Side-chain changes in a nanobody against a bacterial PaaI family thioesterase

The target was a bacterial PaaI family thioesterase, with this sequence: MDGLEFLRSIADGRSPQAPISLTLGFTLVSADPGTVVFEAETGEHLYNPMGTVHGGYFATLLDSALGCAVMSRLREGMAYATAQLNVNLLRPATEATGRLRVVGTAIHIGRTLGTAEAQVVGAHDGKLYAHGTTTCSIFPLQAS

The starting binder was this nanobody: EVQLVESGGGLVQAGGSLRLSCVASGISFGNTAMAWYRQPPGNERDWVATIINTVKFYADSVKGRFTVSRDNAKNTLYLQMNSLEPEDTATYYCWDLIRDIWGQGTLVTVSS

The two are predicted to dock like this:
Amino acid sequence: MDGLEFLRSIADGRSPQAPISLTLGFTLVSADPGTVVFEAETGEHLYNPMGTVHGGYFATLLDSALGCAVMSRLREGMAYATAQLNVNLLRPATEATGRLRVVGTAIHIGRTLGTAEAQVVGAHDGKLYAHGTTTCSIFPLQAS
Amino acid sequence: EVQLVESGGGLVQAGGSLRLSCVASGISFGNTAMAWYRQPPGNERDWVATIINTVKFYADSVKGRFTVSRDNAKNTLYLQMNSLEPEDTATYYCWDLIRDIWGQGTLVTVSS
């Protein structure tokens, strides 16, 4: 099973969502070659002490979409590891913001390096809340 | 300097169609996050549609009637508006979400 087929199995409900996704309330909803989409909730369980959605939640959303965007272009037998995560937090969110949409897009997939970008937008207001980039190393899985 | 210029607005009867264009100058769009907003007379700007790379999102009020698209070779963002209603009357703006650049707008008037 290559990376895209695995991600589609999650998006289609044939495989479980990642445990962190279930814990925090976001789900992979679609995957295509080089592009993935998550939907994410906002709520008080995600707040910092000042009453807005924690910046770490946005970082988690971005990291998930960035990594999955790279994975969606990987052939069977290939793995990746994140080497760099860049996060820009632009706009605070609260429970009143409602759902968020996260789009991850592969920029470059080479033999040893992959790069991607991602954005977090509000599902009801269309505003940009956060965006980021990743650089991942790409390497073959070893036979056991 | 990056500039966004909207065009294609005008007067149209209810049930009609228009295609709006937003042309970027100074840079290439690439696969950036772009959006359409509209401002009805006397009201705040409302979100209409967003395109991020190939992924498209729509406000509920326009879903099924409007289609956002882009042509990167022409550096142009489009909004195809079908089945127009008087409530669609507004000045329509394009927005580059990453660079935070707005166009100057194009007026759409839908008559009964």

The site was a patch of target strands, including V37, R101, V103, T105, E117, Q119, V121 and H131, beside a loop running from A123 to L128. The binder's framework met that loop, CDR2 lay across the strands, and CDR3 reached the target's L128 and H131. Residues are numbered sequentially along each chain, without an antibody scheme. Every structure here came from a model, and the effects on binding were predicted by evaluating those structures, not measured.

We began with N53D, V55P and F57H, all in CDR2. The binder's N53 had rested on the target's T105, V55 on its V37 and V103, and F57 on its R101 and V103. This mutant was predicted to destabilize the complex severely, and the starting sequence remained the working design. No reliable pose emerged. Added charge, a constrained backbone and a more polar ring could each have disturbed the fit.

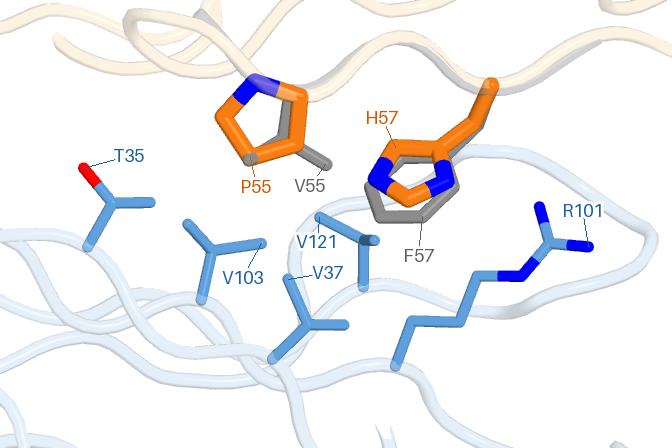
F57H and V55P laid onto the earlier pose near the target's V37, R101 and V103, with old side chains gray, new ones orange and target residues blue. Throughout, dashed lines are the polar contacts of just the one model drawn; the discussion ignores those that don't recur across predictions.

The next mutant paired Y58F with I98L. The binder's Y58 had no lasting contact, while I98 leaned on the target's H131. Predicted stability was essentially unchanged, and neither substitution was kept. F58 stayed clear of the target and L98 still met H131, so that contact seemed to accept either aliphatic shape.

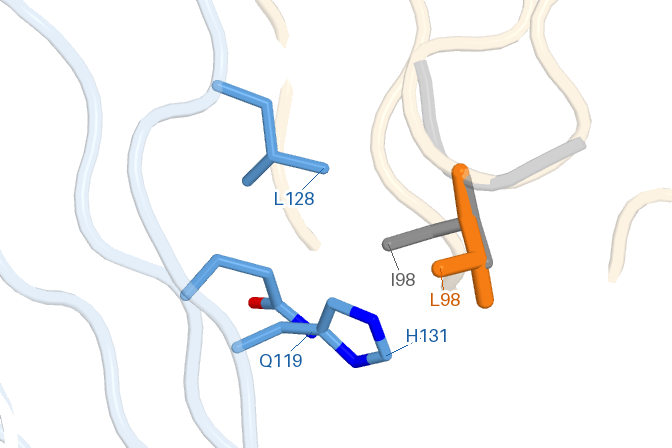
I98L beside the target's Q119, L128 and H131.

N31D and I52D brought in acidic side chains. The binder's N31 had only grazed the target's E117, whereas I52 sat against its V103, Q119 and V121. The pair was predicted to destabilize the complex and was dropped. The binder adopted a different pose, with D31 brushing the target's Q119 and D52 hydrogen-bonding to its T105, close to E117. That hydrogen bond probably could not repay the lost hydrophobic contact and the repulsion between carboxylates.

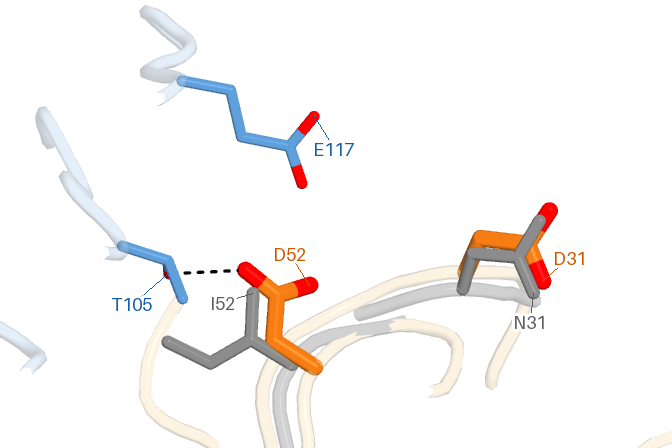
I52D and N31D near the target's T105 and E117, with the old binder laid onto the new pose.

Y58F then appeared with L97I, which altered the CDR3 leucine lying against the target's L128. A large destabilization was predicted, so the working design stood. The mutant could not be placed with confidence. Since Y58F had been tolerated in another pairing, suspicion fell on L97I: isoleucine branches closer to the backbone and may fit this spot poorly.

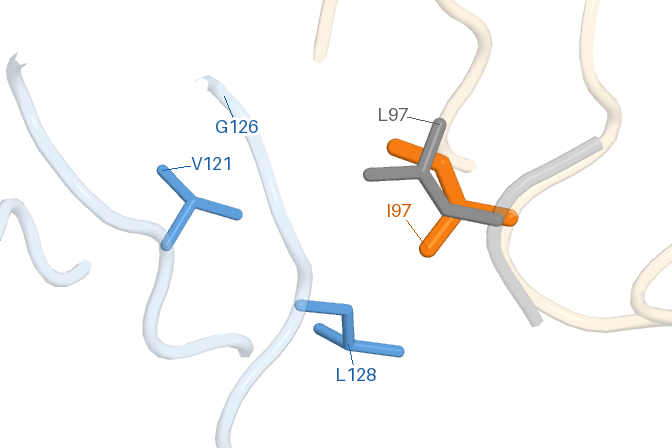
L97I laid onto the earlier pose, with the target's V121, G126 and L128.

Another mutant combined N31D, I52L and F57L. The binder's N31 lay at the fringe, by the target's E117, while I52 and F57 both covered its V103. Together these were predicted to destabilize the complex strongly, and all were discarded. There was no dependable pose to inspect. Both leucines preserved hydrophobic character, so shape may matter here, although D31 could also have contributed.

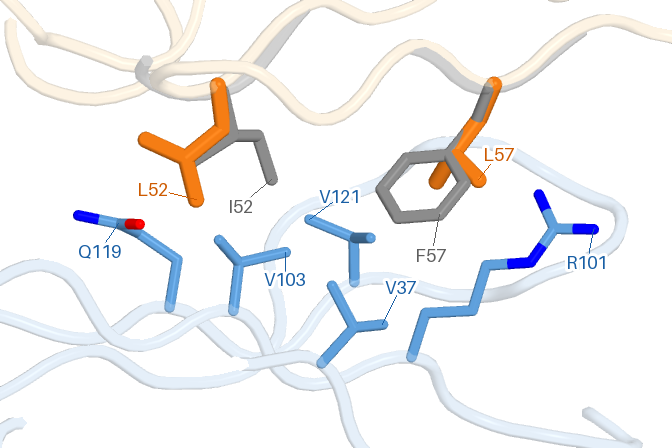
F57L and I52L laid onto the earlier pose over the target's V37, R101, V103, Q119 and V121.

T32S, on its own, removed a methyl group from a CDR1 residue with no persistent target contact. It was predicted to leave stability about where it was, and it was not adopted. The serine did not engage the target either, which fitted the lack of effect.

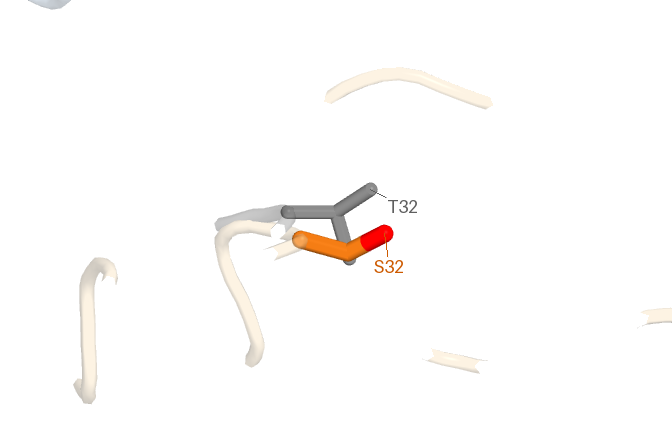
T32S, with no target residue near enough to draw.

Back in CDR2 came I52V and N53H. The binder's I52 had spanned the target's V103, Q119 and V121, with N53 next door on its T105. The prediction was a sharply destabilized complex, and we stayed with the working design. No convincing pose was found. Valine may have fallen short of the hydrophobic surface, or the histidine ring may have crowded T105.

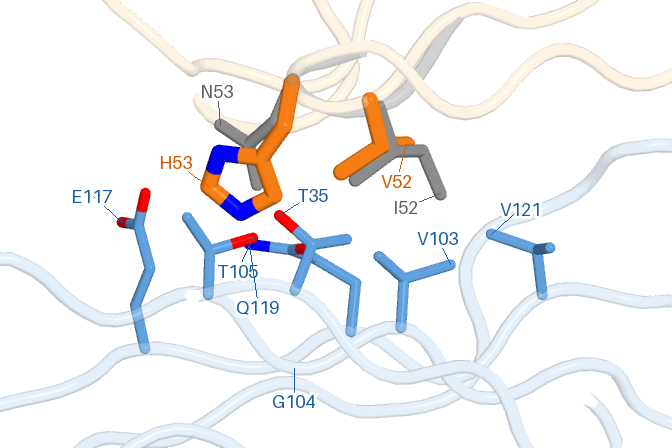
I52V and N53H laid onto the earlier pose near the target's V103, T105, E117, Q119 and V121.

S28A took the hydroxyl off a CDR1 serine that had no regular contact with the target. This small substitution was predicted to destabilize the complex greatly and was rejected. The model gave no trustworthy pose, and the contacts do not explain why. The serine might help shape its own loop.

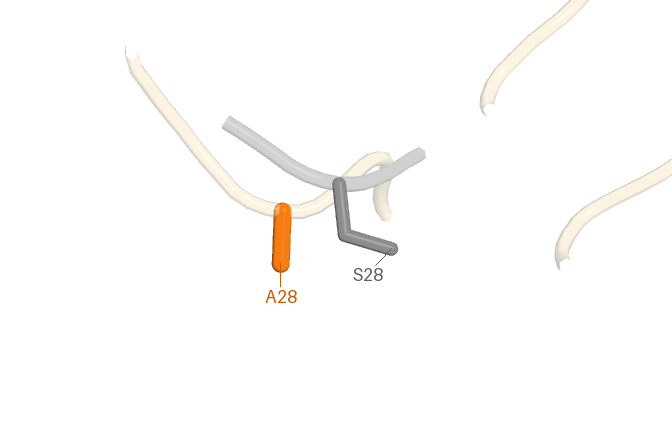
S28A, with no target residue within drawing range.

Then came G30L, I98F and R99K. Of the original binder residues, only I98 steadily touched the target, at H131. This mutant was predicted to stabilize the complex and became the working design. F98 reached the target's Q119 and L128 as well as H131, and the binder's F57 picked up the target's V37. L30 and K99 made no steady contact. The broader ring offered a tempting explanation, but the substitutions arrived together and none could yet be credited.

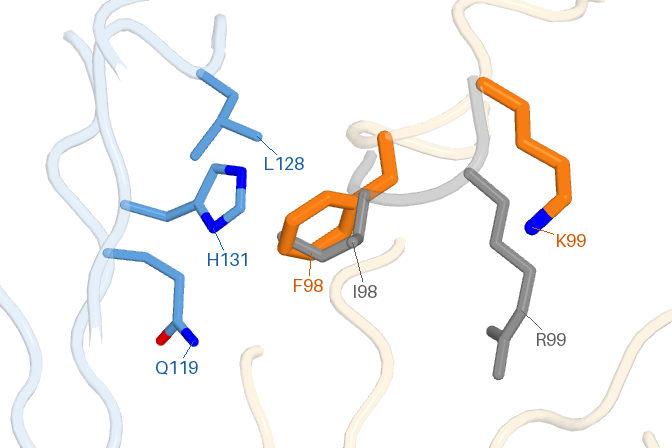
I98F and R99K, with the target's Q119, L128 and H131.

On that background, L97F and D100E enlarged CDR3 side chains. The binder's L97 had rested on the target's L128, and D100 formed a salt bridge with its R91. The complex was predicted to be heavily destabilized, and neither was retained. The pose became uncertain. The ring may have been too bulky beside L128, or the longer acid may have misplaced its charge.

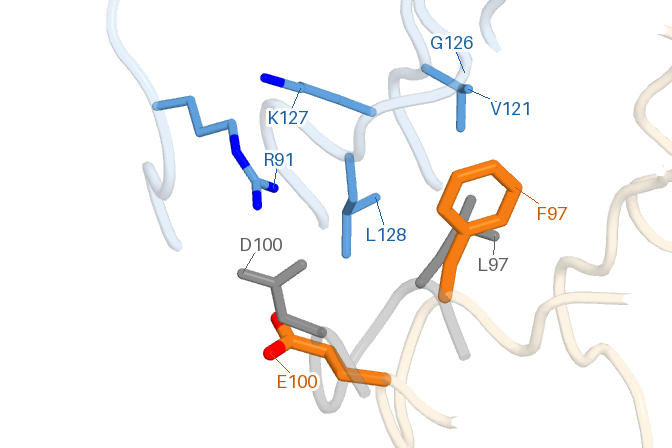
L97F and D100E near the target's R91, K127 and L128.

T32S returned alongside F98I. The binder's T32 still lacked a steady partner, while F98 lay against the target's Q119, L128 and H131. Here the prediction was for a stabilized complex, and both entered the working design. S32 now brushed the target's E117 and Q119, and I98 kept only H131. So the ring's wider reach was apparently dispensable. Serine had made little difference earlier, so any benefit from it may have depended on the surrounding substitutions.

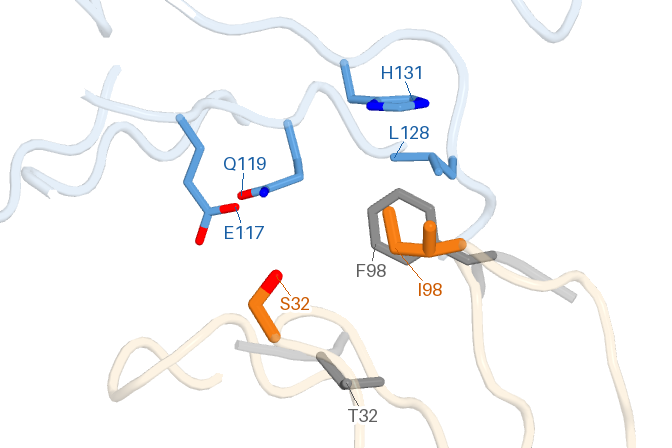
F98I and T32S, with the target's E117, Q119, L128 and H131.

K99R restored the original arginine where the binder's lysine had no stable target contact. The reversal was predicted to destabilize the complex, so lysine stayed. Arginine found no partner either, but the binder's N53 lost a hydrogen bond it had by now formed with the target's E117. This isolated a preference for lysine, perhaps acting indirectly through how the binder sat.

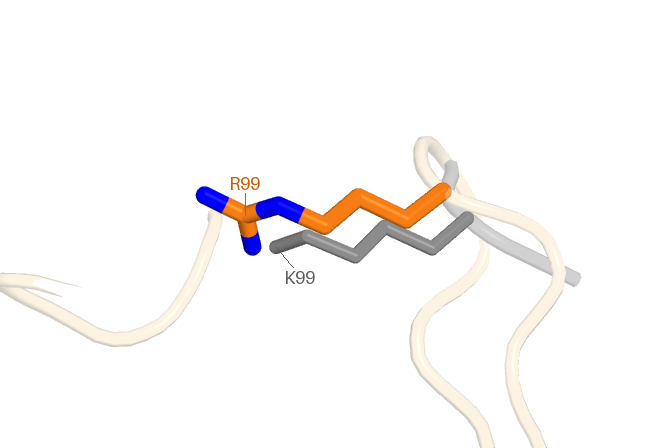
K99R, with no target residue close enough to show.

The following mutant carried N53F, L97N and I98L. The binder's N53 had been hydrogen-bonding to the target's T105 and E117, while L97 and I98 met its L128 and H131. These were predicted to destabilize the complex substantially and were set aside. No pose could be assigned confidently. Phenylalanine cannot make those side-chain hydrogen bonds, and asparagine is a poor partner for leucine, so both were likelier causes than the previously tolerated I98L.

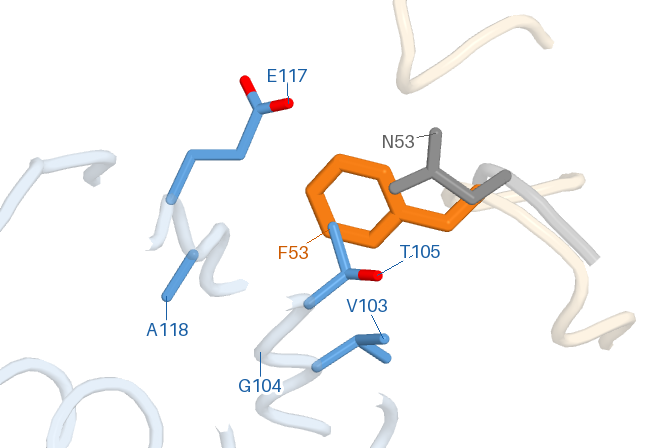
N53F near the target's V103, T105 and E117.

S32N and F57Y came next. The binder's S32 lightly touched the target's E117 and Q119, and F57 covered its V37, R101, V103 and V121. A major destabilization was predicted, leaving the working design as it was. N32 pressed against the target's E117 and hydrogen-bonded to Q119, but Y57 retained only R101. The binder's N53 traded its hydrogen bonds to the target's T105 and E117 for one to T35. Even with the binder's K63 no longer near the like-charged target R101, the loss of valine contacts and the rearranged hydrogen bonds probably dominated. Either substitution could have caused that shift.

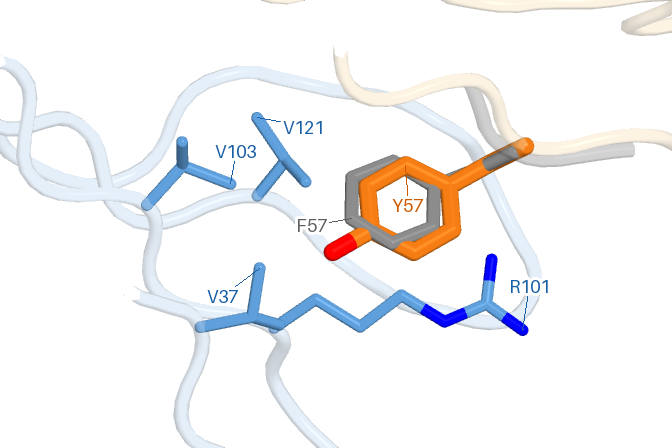
F57Y beside the target's V37, R101, V103 and V121.

N31S shortened a CDR1 residue that by then had no consistent target contact. It was predicted to stabilize the complex and joined the working design. Serine made no steady contact either, so the contacts leave the gain unexplained. An effect on loop conformation is possible.

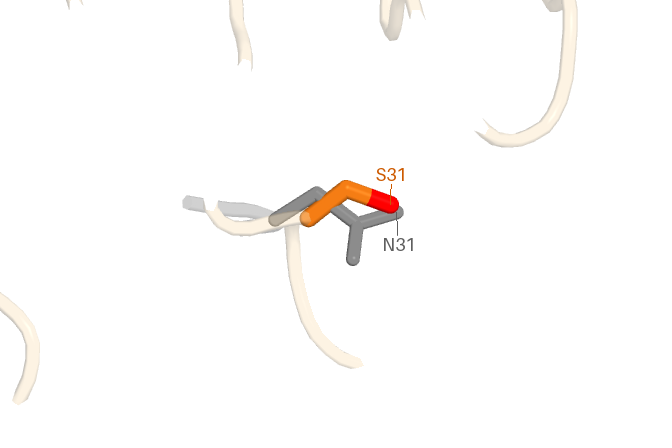
N31S, with no target residue near enough to appear.

F57W enlarged the binder ring that lay on the target's R101, V103 and V121. Tryptophan was predicted to destabilize the complex, and phenylalanine was kept. W57 touched the same residues, suggesting that the extra bulk fitted less comfortably without finding a new partner.

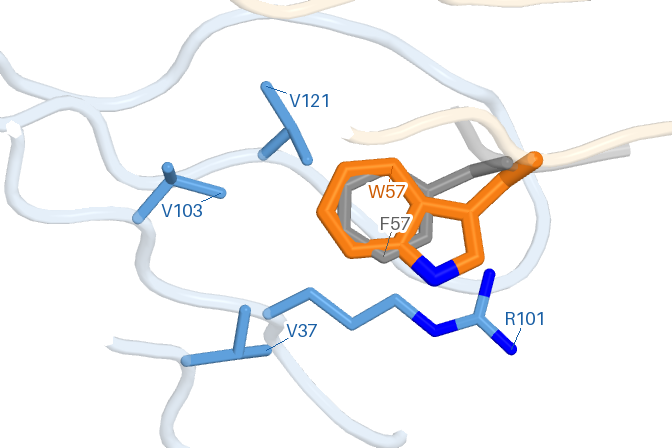
F57W with the target's V37, R101, V103 and V121.

The best design overall carried G30L, N31S, T32S and R99K. It had a confidently modelled interface and was predicted to form a far more stable complex than the starting nanobody. Its sequence was: EVQLVESGGGLVQAGGSLRLSCVASGISFLSSAMAWYRQPPGNERDWVATIINTVKFYADSVKGRFTVSRDNAKNTLYLQMNSLEPEDTATYYCWDLIKDIWGQGTLVTVSS

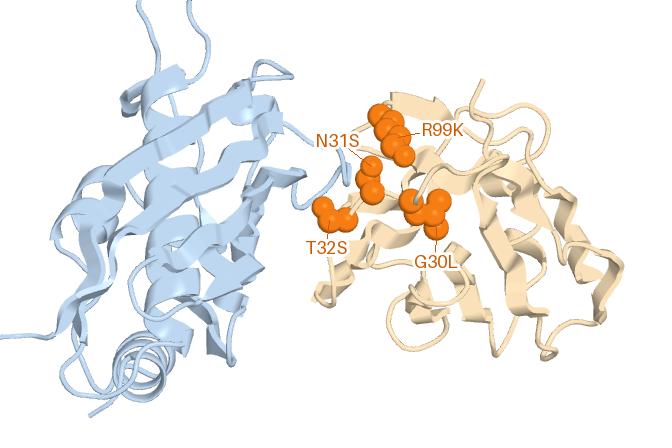
The whole final complex, with the target pale blue, the binder pale orange and side chains that differ from the start as orange spheres.

So what did this target want? The predictions favored hydrophobic cover for its V37, V103 and V121, supplied by the binder's I52, V55 and F57. They favored small, neutral polar side chains alongside, with the binder's N53 hydrogen-bonding to the target's T105 and E117, and S32 to its E117 and Q119. In CDR3, they favored leucine at 97 against the target's L128, while position 98 tolerated several hydrophobic shapes against its H131. The binder's Y37, W47 and T50 held the target's H124 to G126 loop, and W95 met its R91 and K127, though none of these was varied.

Away from direct contact, the predictions preferred serine at binder positions 28 and 31 and lysine at 99. They disfavored tryptophan at 57 and every mutant that altered 52, 53 or 97, although those positions only changed in combination with others. Above all, they favored preserving the hydrophobic fit, keeping acids away from the target's E117, and adjusting the loop residues around that core.